# Nanobody design against a Mesorhizobium ArsR family regulator

The target is an ArsR family transcriptional regulator from Mesorhizobium.

Target sequence: MSDHAAPAAELLAVLGNERRLVILGHLTEGEISVGELAVLVGLSKSALSQHLSKLRKHQLVSTRRHRQTVYYSCSFGIGRKITQIIDLAVNLAAVSRAEKPRRPPAT

Starting nanobody, numbered sequentially along the chain: QVQLQESGGGLVQAGGSLRLSCAASGSTLSIYKMGWYRQAPGKQRELVAVIGRTSSGSADSVKGRFTISRDNAKNTVYLQMDSLRPEDTAVYYCNAKKNGPGLEDYWGQGTQVTVSS

The two are predicted to dock like this:
């Protein structure tokens, strides 16, 4: 168990960014071009490329070129696992918030 | 297999609005990522707007002025174009892409939009 802590921490650090989670959400639905993805996530192509580079460095996403277009997708076998991680993280955040003292409704 | 037919183009004065429609036949649009592209004379075809299953957006050149939407019951995608400018003059194309192994990529015939000053 402890020999897996460092790789797990690295992965969670990469995933611990709201924009990268949104990007991965789109990529689990299938291949998408850089241009279309930038529009869907509301980022410039430059900002998107920085996020995609980080995801690619950690082998979470792959590219395929068709004609003049580069497509991104989750790496083989990763998409379902990413979906499960995102779903669990969202669920955990909701449970944690529900168990804390709530802010007064007026704020 | 999927056939796309654009409509709603025409001549409009600058500052005006148009709504383009893209009706699909041969398959259900809900399984496709839908987009609008445009091509002005002498220019490359460019992305205008895209709508996926859970989100949508418009390209920077038209952000805040053009909005894509989908009506799955009518099997139709729309492009609402507001605050039109002469530089928006182009042929507008509807596009459907199906995600998965082997990309399916369907295009309509296009509809002309002309914005006069």

Every structure and binding outcome here is a computed prediction, and none has been measured.

## CDR2 and CDR3 beside the target's Val39 and Glu29

The first mutant, G57D/S58N, ranks worse than the starting design. The binder's Gly57 and Ser58 sit in CDR2 and only graze the target's Val39, with Gly57 also near Leu40. The mutant has no reliable pose. An aspartate may be unwelcome beside these hydrophobic residues, but the two changes cannot be separated.

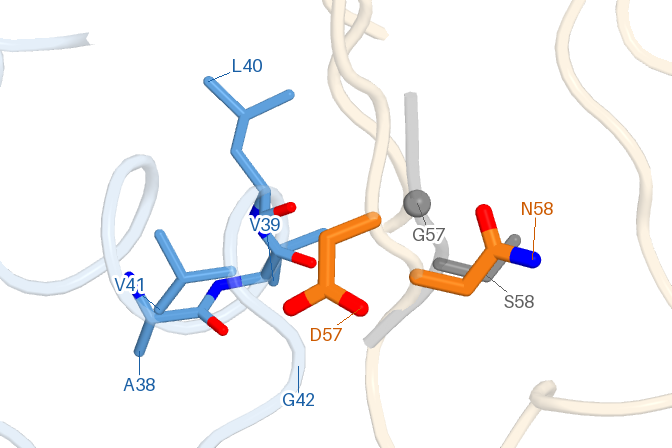
G57D/S58N laid onto the earlier pose near the target's Val39 and Leu40, with old side chains gray, new ones orange and target residues blue. In every panel, a dashed line is a polar contact in that particular model; only those that persist from model to model count as bonds in the text.

N99Y, in CDR3, is predicted to be beneficial. Asn99 rests against the target's Gly30, whereas the tyrosine lies against Glu29, and the binder's Gly100 gains a backbone-to-backbone hydrogen bond with that same glutamate. The larger ring plausibly settles the loop where the main chains can pair. This mutant becomes the incumbent, the design on which further changes are made.

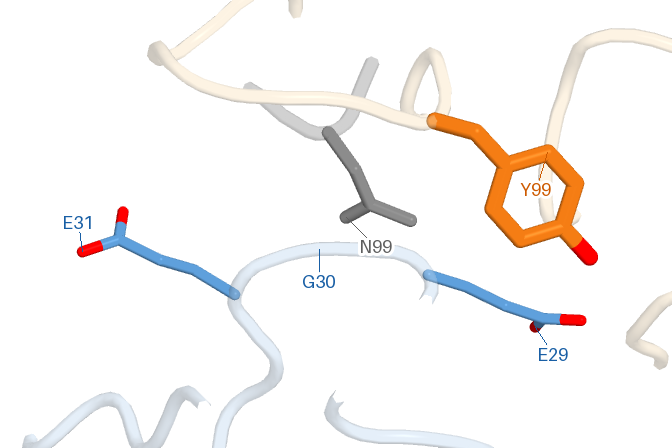
N99Y beside the target's Glu29, Gly30 and Glu31.

With G57P, predicted binding is greatly reduced. The glycine's light touch on the target's Val39 gives way to a complex that cannot be modelled with confidence. With so little contact to lose, the likelier explanation is that CDR2 needs the small size or backbone freedom of glycine here.

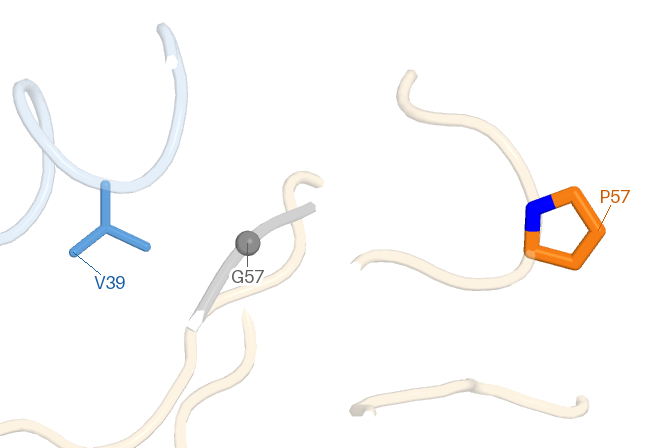
G57P laid onto the earlier pose next to the target's Val39.

R53E/Y99N ranks far worse and yields no dependable pose. In the incumbent, Arg53 of CDR2 forms a salt bridge with the target's Glu29, which Tyr99 also touches. The mutant swaps that attraction for a like charge and gives up the ring. Since the starting design docks with Asn99, I suspect the charge reversal most, though it is not tested alone.

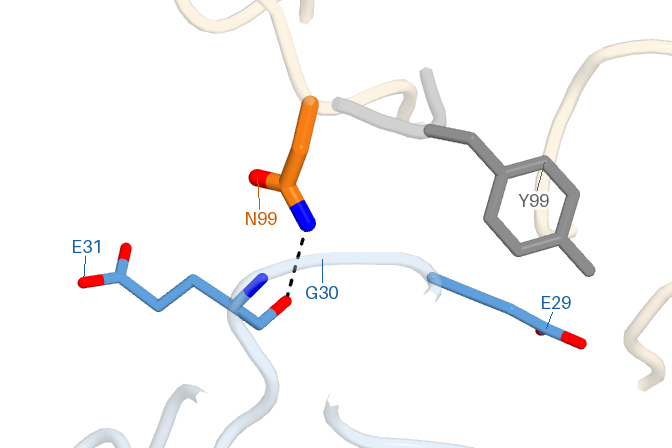
Y99N near the target's Glu29, Gly30 and Glu31.

G52R/G102R is predicted to be neutral, so the incumbent stays. Gly52 in CDR2 only skims the target's Leu40. Arg52 forms a salt bridge with Glu29, hydrogen-bonds to the backbone of His26 and Gly30, and leans on Ile32 and Leu40. In CDR3, Gly102 grazes the target's Glu31, while Arg102 finds no steady partner.

The pose also shifts. The binder's Thr54 and the backbone of Arg53 gain hydrogen bonds to the target's Glu29, but Arg53 loses its salt bridge, Tyr99 its packing, and framework Tyr37 its hydrogen bond to the target's Glu36. The gains and losses appear to cancel.

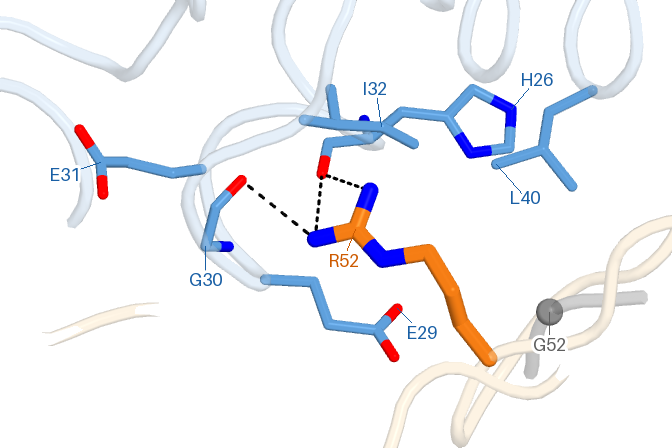
G52R among the target's His26, Glu29, Gly30, Ile32 and Leu40.

## The target's His26 and the patch around Glu31

Predicted binding is improved by S55Q/L103H/D105H. In CDR2, the incumbent's Ser55 is only loosely near the target's His26 and Leu40, while the longer glutamine hydrogen-bonds to His26. In CDR3, Leu103 lies against the target's His66, whereas His103 packs against Glu31 and Arg64 and hydrogen-bonds to both. Asp105 has no lasting contact, but His105 hydrogen-bonds to the target's Glu31 and rests on Tyr71.

Histidine can donate and accept hydrogen bonds and offers a flat ring, which suits a patch of acidic, basic and aromatic residues. Any of the three changes could contribute, and all pass into the new incumbent.

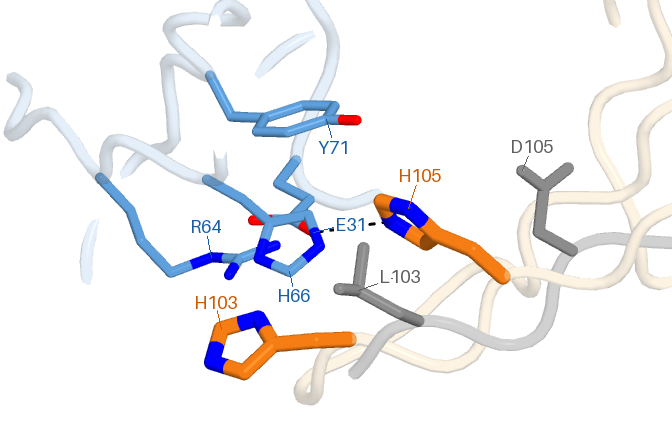
L103H and D105H with the target's Glu31, Arg64, His66 and Tyr71.

## CDR1 and its neighbors over the target's Glu29 to Glu36

K33N/G100H is predicted to be strongly deleterious. Lys33 in CDR1 lies along the target's Ile32 and forms a salt bridge with Glu36, while Gly100 in CDR3 supplies the main-chain bond to Glu29. No convincing pose remains for the mutant. Asparagine may be too short and polar to cover Ile32, or histidine may disturb CDR3.

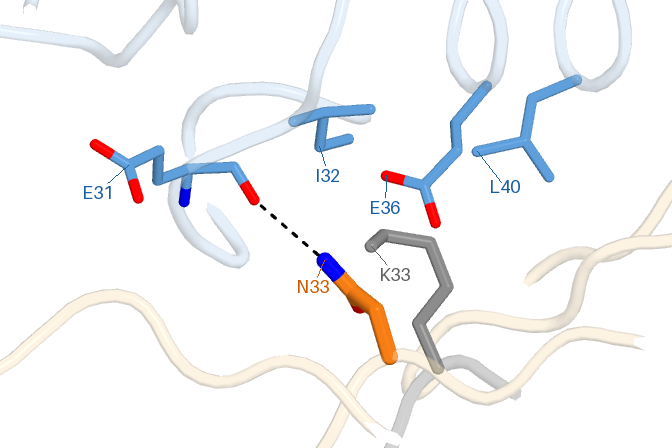
K33N near the target's Glu31, Ile32, Glu36 and Leu40.

K33L/M34Y ranks better and takes over as the incumbent. Leu33 gives up the lysine's salt bridge but packs against the target's Ile32 and Glu36, which suggests that nonpolar contact matters more here than charge. Residue 34 of the binder has no steady target contact as methionine or tyrosine, so any effect it has is probably indirect.

The binder's neighboring Tyr32 now settles against the target's Glu29 and Gly30 and hydrogen-bonds to the backbone of Glu31. Meanwhile, the binder's Tyr99 and Gly100 lose their hold on Glu29, and its Gln44 loses a hydrogen bond to the target's Gln68. CDR1 seems to take over this stretch from CDR3.

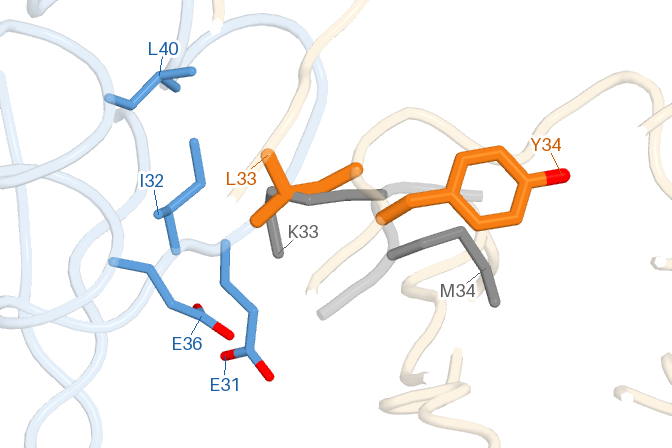
K33L/M34Y beside the target's Glu31, Ile32, Glu36 and Leu40.

For Q55G/G57W/Y99R, predicted binding is reduced. Gly55 lacks the glutamine's hydrogen bond and packing with the target's His26. Trp57 reaches much further than the glycine, covering His26, Val39 and Leu40 and bonding to the Leu40 backbone. Arg99 bonds to the backbone of the target's Glu29, which Tyr99 only brushes. However, the binder's Val50 comes away from Val39. The tryptophan may displace useful packing, although three simultaneous changes leave the cause open.

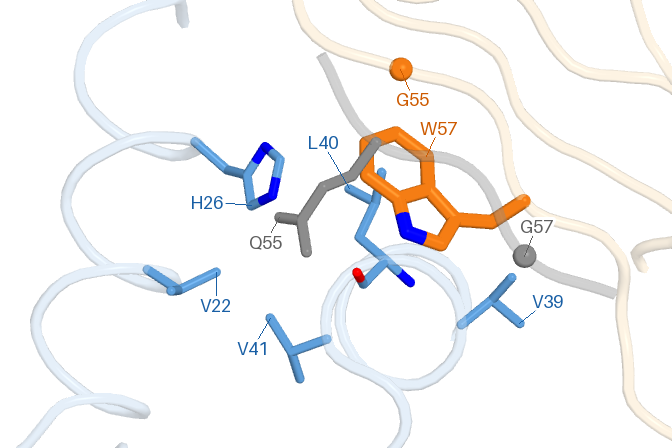
G57W and Q55G near the target's His26, Val39 and Leu40.

Y32K is predicted to be deleterious. Like the tyrosine, Lys32 touches the target's Glu29 and Gly30 and bonds to the Glu31 backbone. It adds a bond to the Gly30 backbone, but no longer packs against Glu31 and forms no salt bridge. The binder's earlier Gln44, Tyr99 and Gly100 contacts return, while Arg53 lets go of Glu29 and Gln55 stops packing against His26. A broad ring seems to support this interface better than a flexible cation, even between two glutamates.

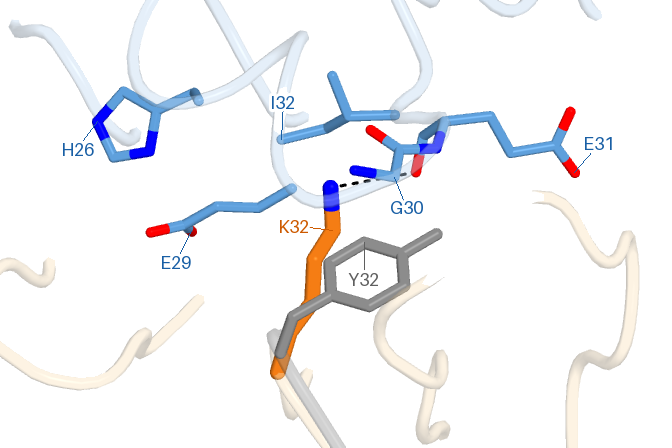
Y32K alongside the target's Glu29, Gly30 and Glu31.

The Y32L/Y99Q mutant ranks much worse. Leu32 contacts the target's Glu29, Gly30 and Ile32, but its side chain cannot make the tyrosine's hydrogen bond to the Glu31 backbone. Gln99, like Tyr99, hardly reaches Glu29. The binder's Gln44 and Gly100 bonds reappear, yet Leu33 slips off Ile32 and Arg53 stops packing against Glu29. The contacts point toward position 32, though a role for position 99 is not excluded.

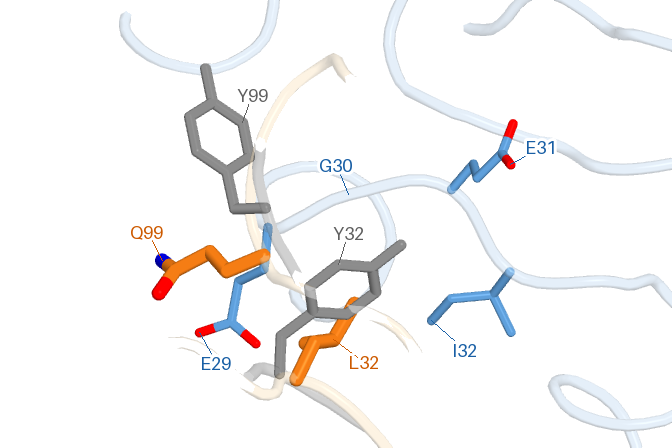
Y32L/Y99Q by the target's Glu29, Gly30, Glu31 and Ile32.

## CDR contacts around the target's glutamates

R53K/T54I/K97E sharply reduces predicted binding. Lys53 preserves the arginine's packing and salt bridge with the target's Glu29, and Ile54 stays as marginal to His26 as the threonine. Lys97 in CDR3, however, forms a salt bridge with the target's Glu36 and rests on Tyr71, whereas Glu97 puts a negative charge beside Glu36. The binder's Leu33 loses Ile32, His103 trades packing on Arg64 for Tyr71, and His105 loses its bond to Glu31. Repulsion at position 97 is the most plausible cause.

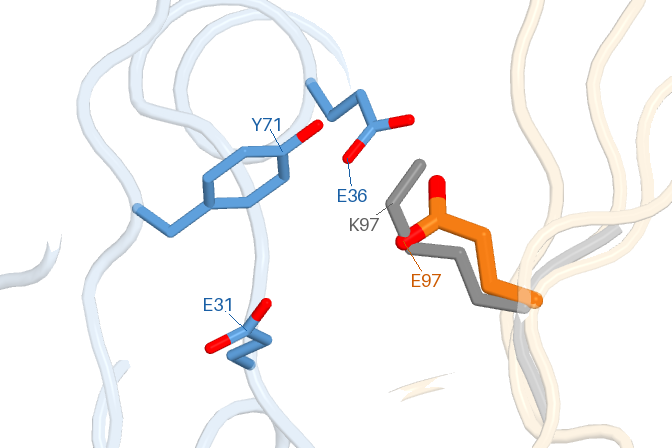
K97E with the target's Glu31, Glu36 and Tyr71.

K97F also ranks far worse, with no trustworthy pose. Phenylalanine could in principle pack against the target's Tyr71 as the lysine does, but it cannot pair with Glu36. Its bulk may also fit poorly among the nearby carboxylates.

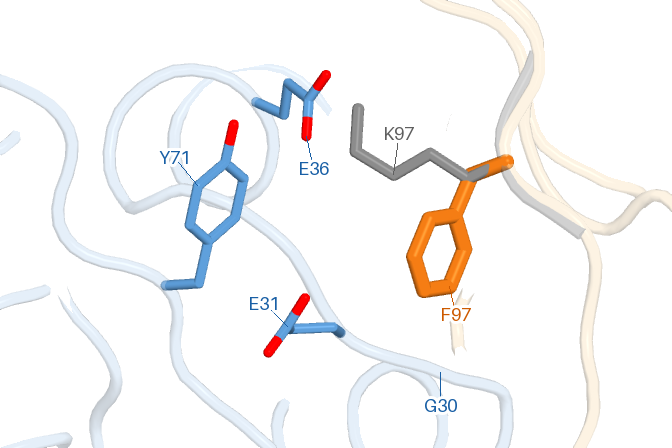
K97F near the target's Glu31, Glu36 and Tyr71.

L33Y/R53N/A59F is predicted to be highly deleterious. Leu33 fits against the target's Ile32 and Glu36, while Tyr33 keeps no stable contact, perhaps because the ring is too large. Asn53 retains a hydrogen bond to the target's Glu29 but lacks the arginine's salt bridge and packing. Position 59 in CDR2 only grazes the target's Val39 with either side chain. The mutant thus weakens separate contact sites for no visible return.

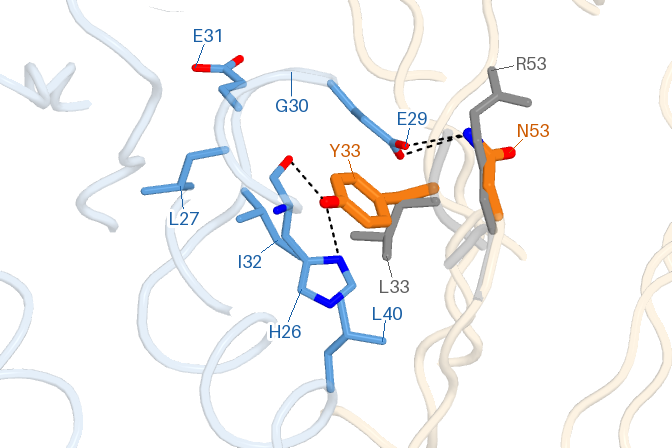
L33Y and R53N near the target's Glu29, Ile32 and Leu40.

Predicted binding is reduced with K97P. Proline only brushes the target's Glu31, giving up the lysine's contacts with Glu36 and Tyr71. Further along CDR3, His103 loses its hydrogen bond to the target's Arg64, and His105 its bond to Glu31. Lys97 may therefore help position the loop as well as supply charge. The contacts do not explain why proline costs less than phenylalanine.

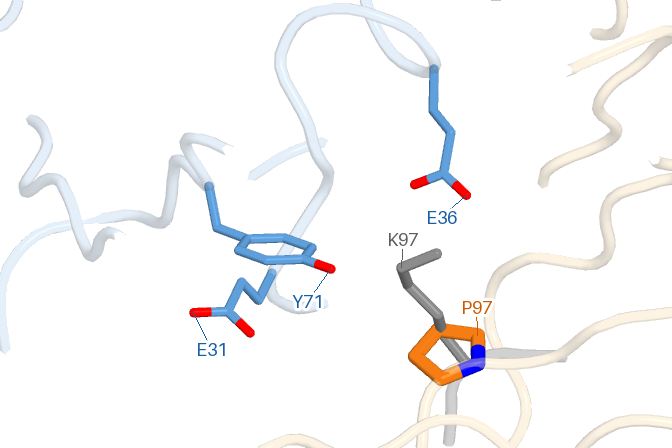
K97P with the target's Glu31, Glu36 and Tyr71.

Y32K/V50F/Q55T ranks far worse than the incumbent and docks in a different pose. Lys32 has no steady contact with the target's Glu29 to Glu31 loop, where the tyrosine sits. Val50 in CDR2 packs against the target's Glu36, Val39 and Leu40, but Phe50 misses Leu40. Thr55 leaves the glutamine's partner, His26, and just touches Val39. Y32K alone is already predicted to be deleterious, and the bulkier residue 50 or shorter residue 55 may add to that.

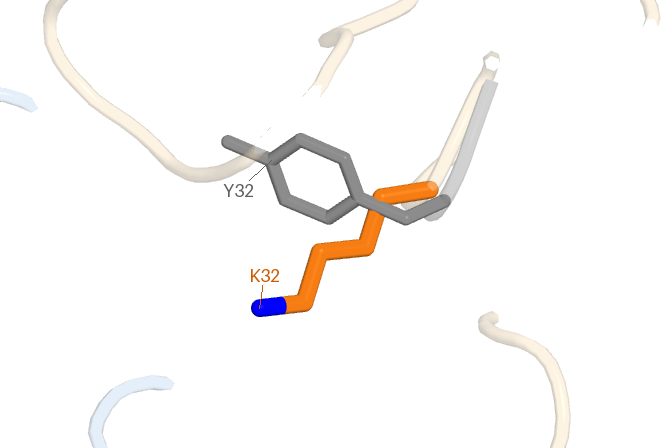
Y32K with the old binder laid onto the new pose, where no target residue is close enough to be drawn.

H103Y leaves predicted binding essentially unchanged, and the incumbent keeps its histidine. Tyr103 still packs against the target's Glu31 and Arg64 but makes neither hydrogen bond. This suggests that a ring filling the site matters more than those bonds.

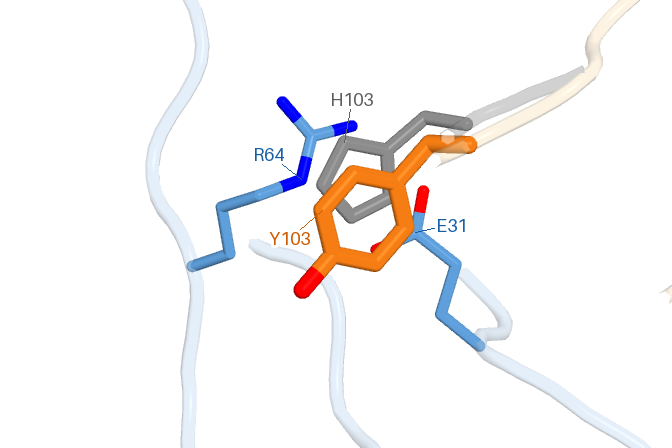
H103Y beside the target's Glu31 and Arg64.

## What this target wants from a binder

The best design carries K33L/M34Y/S55Q/N99Y/L103H/D105H. It ranks far better than the start and has a confidently predicted interface.

Final nanobody: QVQLQESGGGLVQAGGSLRLSCAASGSTLSIYLYGWYRQAPGKQRELVAVIGRTQSGSADSVKGRFTISRDNAKNTVYLQMDSLRPEDTAVYYCNAKKYGPGHEHYWGQGTQVTVSS

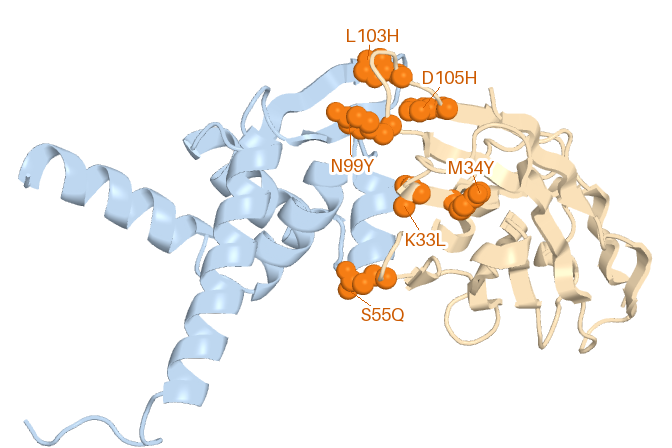
The whole final complex, with the target pale blue, the binder pale orange and side chains that differ from the start as orange spheres.

The predictions favor positive charges that reach the target's glutamates: the binder's Lys97 against Glu36 and Arg53 against Glu29. They also favor rings along the target's Glu29 to Glu31 loop, with tyrosine at binder position 32, histidine or tyrosine at 103, and histidine at 105 beside the target's Tyr71. Tyr99 helps when introduced, though its contact later fades.

The modelled interface also uses moderate-sized hydrophobic side chains. The binder's Leu33 covers the target's Ile32, and Leu47 and Val50 lie over the helix carrying Glu36, Val39 and Leu40. At the polar contacts, the binder's Tyr37 hydrogen-bonds to Glu36 and Gln55 reaches His26.

The predictions argue against acidic residues at binder positions 53 and 97, against replacing Lys97 or Tyr32, and against giving up Gly57. Asparagine or tyrosine at 33 and phenylalanine at 50 also look unfavorable, though each appears only alongside other changes. Extra contacts bring no predicted gain here when they come at the expense of those already holding the pose.